The binder covered a mostly helical surface of a cyanobacterial hydrogenase maturation protease, where a nonpolar patch was bordered by glutamates, a lysine and a histidine-bearing loop. All structures and binding effects were computed, not measured.

Target sequence: MIEIEKKPTLVIGYGNSLRSDDGIGQKIAIALSQLNLKNLTTIATHQLTPELVEKIIQFEQVIFIDAQINSEKIQITKIDNINSYPQQNWTHHLNPISLINLTNKLYNKFPQGWLITIPIKNTNFGEQISPEVQIMADNIINNLGKNFLN

Starting binder sequence: MEEIIEKFRELAEKGKPKAAIPMLYDVFERNEDGSNEEYLELLDEALEKYGVDPDSPVAKNFRRALQ

The 67-residue minibinder initially laid helix 2 across target P50, V53, L102 and L106, reaching E51 and E54 at one end and K105 and H92 at the other. Its helix 4 met target L106 and Y107. Every mutation below was made in the binder, and each mutant was built from and compared with the incumbent, the best design up to that point.

## Mutant 1: E29R+N31H

For E29R+N31H, predicted binding worsened sharply, and no reliable complex emerged. E29, in helix 2, had formed a salt bridge with target K105, whereas loop residue N31 had no stable partner. Arginine probably replaced that attraction with repulsion. The starting design remained the incumbent.

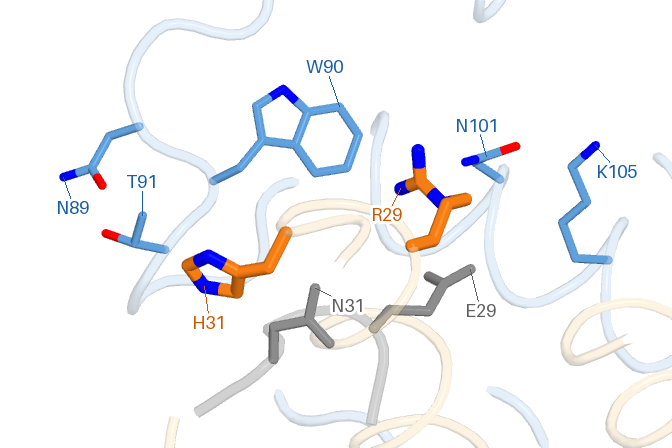
E29R+N31H near target T91 and K105, with old side chains in gray, new ones in orange and target residues in blue. The close-ups each come from a single predicted structure, whose polar contacts are dashed; the text goes by what most predictions agree on, which may be fewer bonds.

## Mutant 2: A19D+Y25W

The A19D+Y25W mutant's predicted affinity was far below the incumbent's, and its placement was uncertain. In helix 2, A19 had touched target E51 and E54, and Y25 had rested on L102, K105 and L106. An aspartate beside glutamates or an oversized ring could have been responsible. Neither was kept.

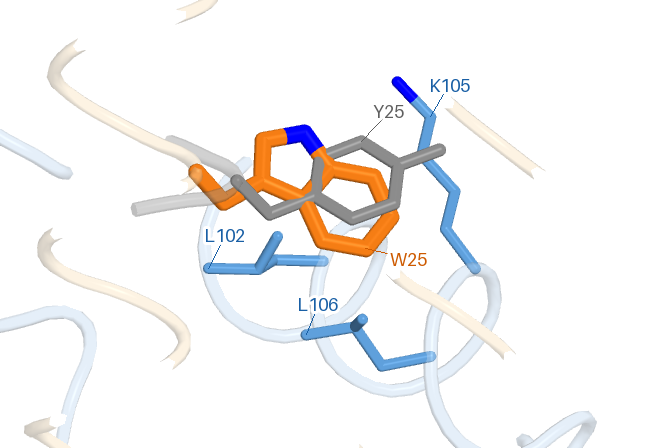
Y25W, superposed on the earlier pose, beside target L102, K105 and L106.

## Mutant 3: Y25E+R30Y

In our computational screen, Y25E+R30Y was predicted to weaken binding greatly, leaving no credible pose. Glutamate at 25 removed the ring covering the target's leucines. R30, in helix 2, had lain against target H92 and hydrogen-bonded to the T91 backbone, which tyrosine might not reproduce. Both were discarded.

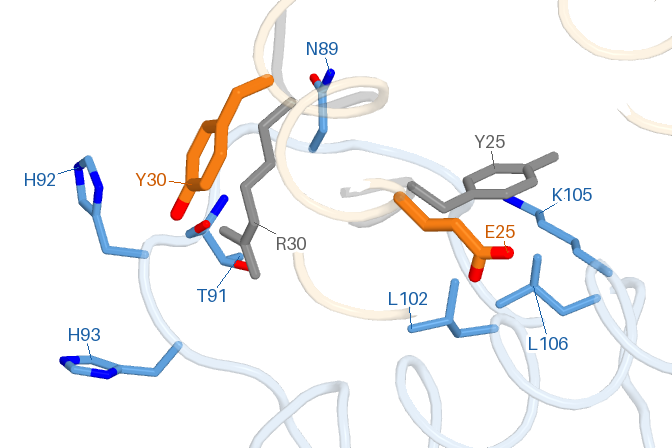
Y25E+R30Y, superposed on the earlier pose, near target T91, H92, L102 and L106.

## Mutant 4: N31H+P57V

With N31H+P57V, modelled binding held about level, and the incumbent stayed. Valine at 57, in helix 4, met target Y107 as proline had, while H31 found no steady partner. This tolerance pointed to E29R as the likelier liability in mutant 1.

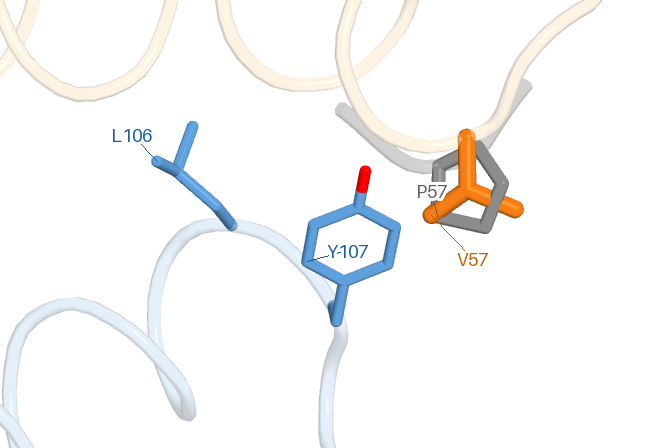
P57V beside target L106 and Y107.

## Mutant 5: P22A

The P22A mutant was predicted to bind more tightly, and it became the incumbent. Proline had contacted target P50, V53 and L106, while alanine retained only P50, so the contacts did not explain the gain. Restoring a backbone NH may have let helix 2 adopt a more favorable shape.

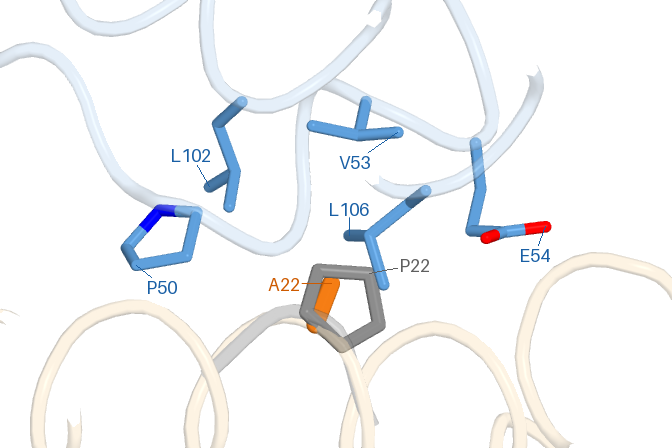
P22A among target P50, V53 and L106.

## Mutant 6: Y25H+D26E

The screen predicted much weaker binding for Y25H+D26E, with no dependable arrangement of the chains. Histidine offered a smaller, more polar ring to target L102 and L106, and glutamate extended the charge at 26, a helix 2 position touching target P50. Either could have suited this nonpolar patch poorly, and neither was retained.

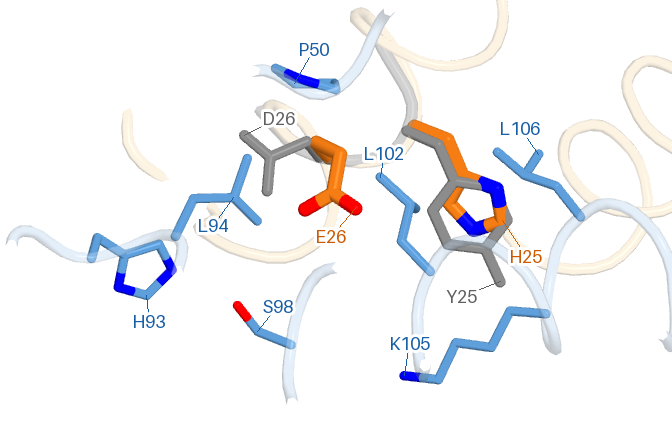
Y25H+D26E, superposed on the earlier pose, near target P50, L94, L102 and L106.

## Mutant 7: K18P+A19P

For K18P+A19P, predicted binding fell steeply and the pose became uncertain. K18 had leaned on target E54, and A19 on E51. Consecutive prolines may have distorted the start of helix 2, besides removing a positive charge near the acids. The incumbent stood.

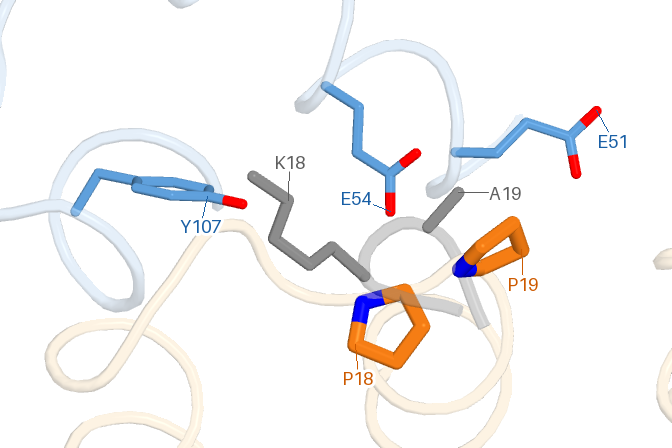
K18P+A19P near target E51 and E54.

## Mutant 8: E29Y

The E29Y mutant had lower computed affinity than the incumbent and was dropped. Tyrosine still lay against target K105, but the salt bridge was gone. This isolated change suggested that the negative charge supplied something packing alone could not.

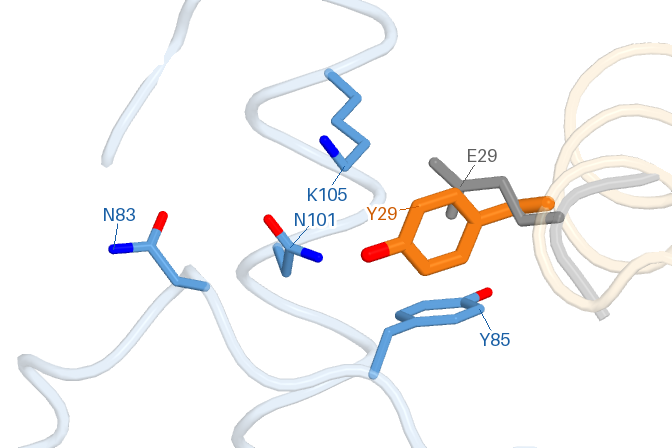
E29Y near target N101 and K105, with the old binder superposed on the new pose.

## Mutant 9: L11I+E29K

L11I+E29K was predicted to weaken binding severely, and no convincing complex formed. L11, in helix 1, had only grazed target E51. Lysine at 29, which set like charges together at target K105, was therefore the more plausible cause. Neither mutation advanced.

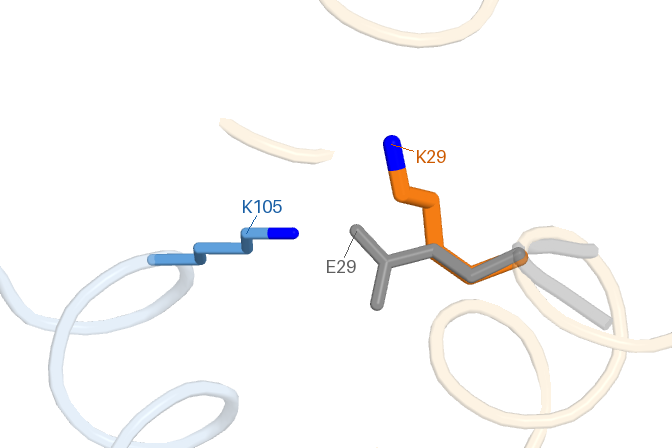
E29K, superposed on the earlier pose, beside target K105.

## Mutant 10: N61L

With N61L alone, modelled binding deteriorated greatly, leaving no reliable pose and the incumbent unchanged. N61, in helix 4, had touched target L106 and hydrogen-bonded to the backbone of K105 and L106. Leucine is similar in size but lacks the amide, so those bonds were probably important.

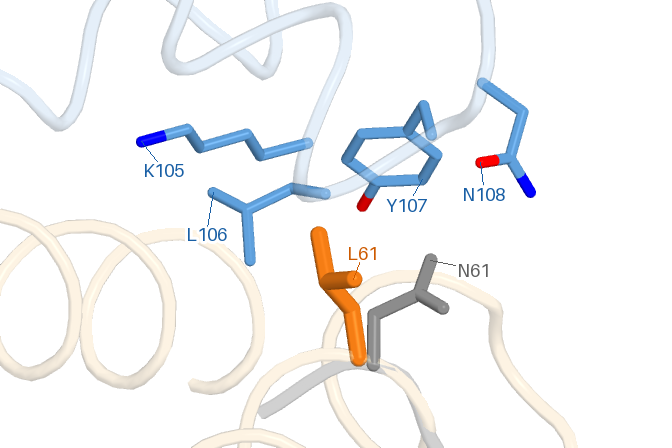
N61L, superposed on the earlier pose, near target K105, L106 and N108.

## Mutant 11: K16R+V58A

Predicted affinity was higher for K16R+V58A, which became the incumbent. At loop position 16, lysine had lacked a stable partner, whereas arginine brushed target E51. In helix 4, V58 had packed against target L106 and Y107; alanine kept Y107 and regained a backbone-to-backbone hydrogen bond with L106 seen in the starting design. The smaller side chain may have eased the backbones together, although the two effects were not separated.

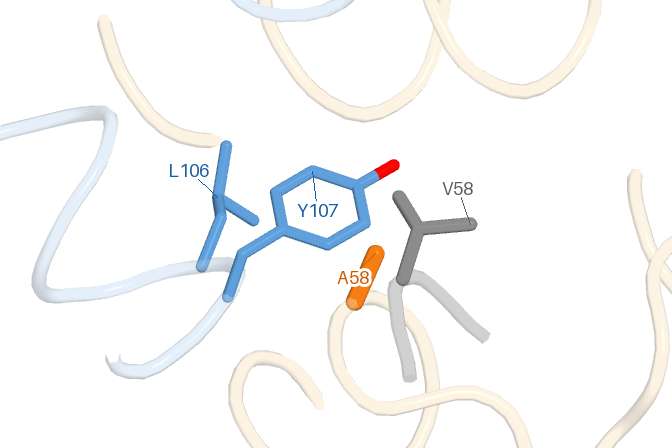
V58A beside target L106 and Y107.

## Mutant 12: D26P+P57V

The screen predicted a large loss of binding for D26P+P57V, with no settled pose. D26 had contacted target P50 and L94, and P57 had contacted Y107. Because P57V had been tolerated earlier, disruption of helix 2 by proline was the likelier explanation. Both were set aside.

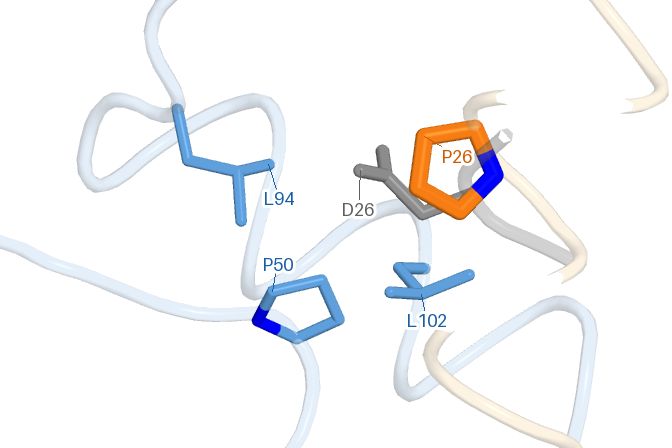
D26P, superposed on the earlier pose, near target P50, L94 and L102.

## Mutant 13: D26Y+L40N

For D26Y+L40N, predicted binding improved greatly, making it the incumbent. Y26 kept aspartate's contacts with target P50 and L94 and also reached L102, plausibly because a ring suited this nonpolar patch better than a charge. Elsewhere, binder R16 gained a salt bridge with target E54, which A19 also touched again. Position 40, in helix 3, had no stable target contact before or after, though an indirect contribution could not be excluded.

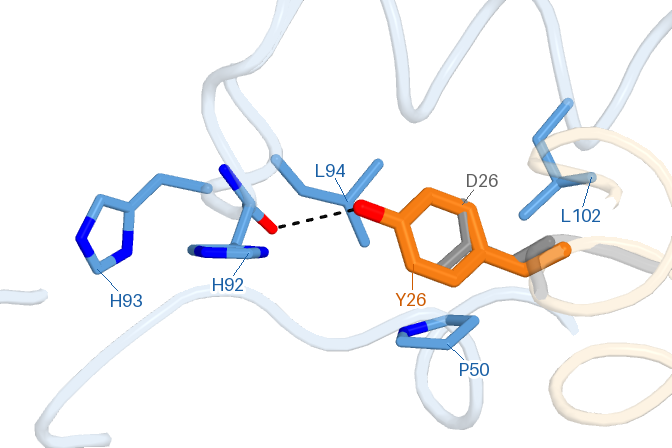
D26Y among target P50, L94 and L102.

## Mutant 14: A22L+N61M

The A22L+N61M mutant's expected affinity was far lower, and its placement was unresolved. Leucine may have crowded target V53, against which A22 now sat. Methionine, like leucine earlier, could not make N61's side-chain hydrogen bonds, which by now also included target N108. The pair was not adopted.

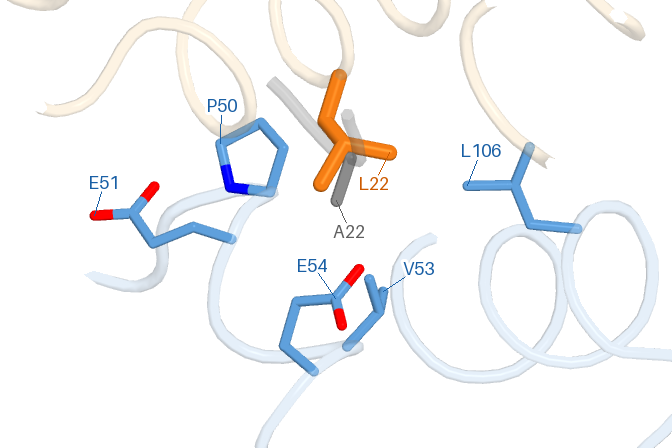
A22L among target P50, V53 and L106.

## Mutant 15: A19L+E29K

In the screen, A19L+E29K was predicted to impair binding heavily, giving no trustworthy pose. Leucine added nonpolar bulk where alanine had fitted against target E51 and E54, and lysine again removed the salt bridge to target K105. Either could have contributed, and the incumbent remained.

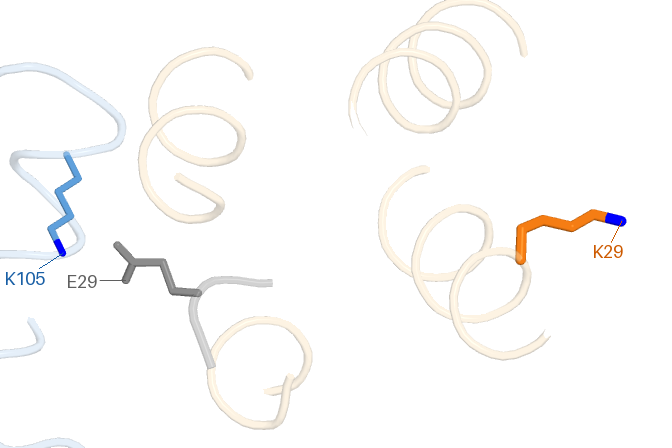
E29K, superposed on the earlier pose, next to target K105.

## Mutant 16: R16Y+K18S

With R16Y+K18S, computed binding dropped sharply and no clear complex was obtained. Both original side chains had lain against target E54, with R16 forming a salt bridge. Removing both positive charges probably cost that edge its electrostatic complement. Neither mutation was carried forward.

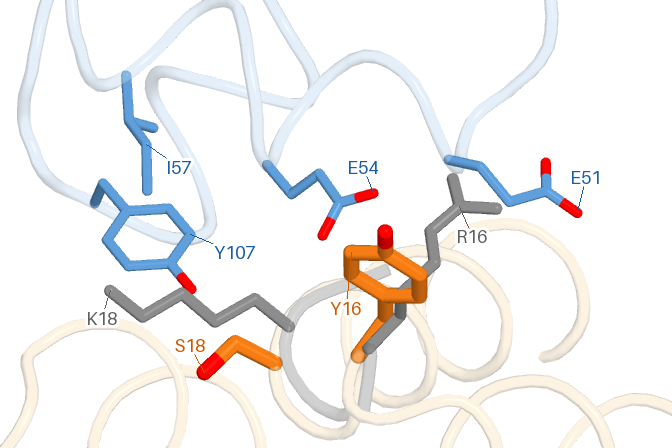
R16Y+K18S, superposed on the earlier pose, near target E51 and E54.

## The resulting design and the target's preferences

The best design was mutant 13, carrying K16R+P22A+D26Y+L40N+V58A. It was predicted to bind far better than the starting design, with a confidently modelled interface.

Final binder sequence: MEEIIEKFRELAEKGRPKAAIAMLYYVFERNEDGSNEEYNELLDEALEKYGVDPDSPAAKNFRRALQ

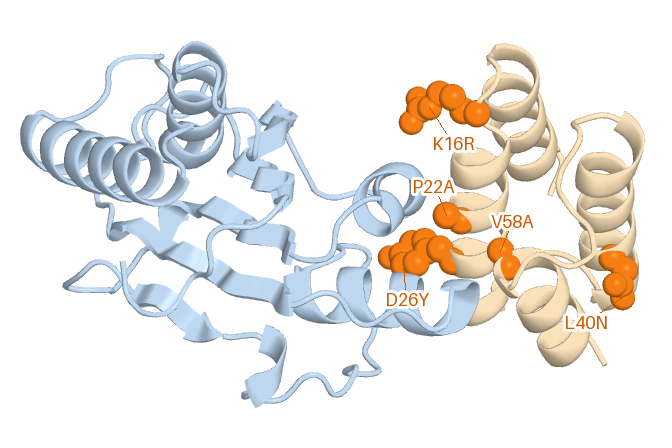
The whole final complex, with the target in pale blue, the binder in pale orange and side chains differing from the start as orange spheres.

The predictions favored a nonpolar center flanked by complementary charges. Binder tyrosines at 25 and 26 covered target P50, L94, L102 and L106, while alanines at 19, 22 and 58 apparently allowed a close fit. At the acidic edge, binder K7 and R16 paired with target E51 and E54, respectively, with K18 alongside. At the opposite edge, position 29 favored an acid facing target K105, and R30 engaged the target's T91 and H92. An asparagine at binder position 61 supplied hydrogen bonds to the backbone of target K105 and L106.

The clearest things to avoid, each tested alone, were losing the acid at 29 and making position 61 nonpolar. Paired mutations argued less directly against prolines in helix 2, larger residues at 19 and 22, replacement of Y25, and loss of the positive charges facing target E54.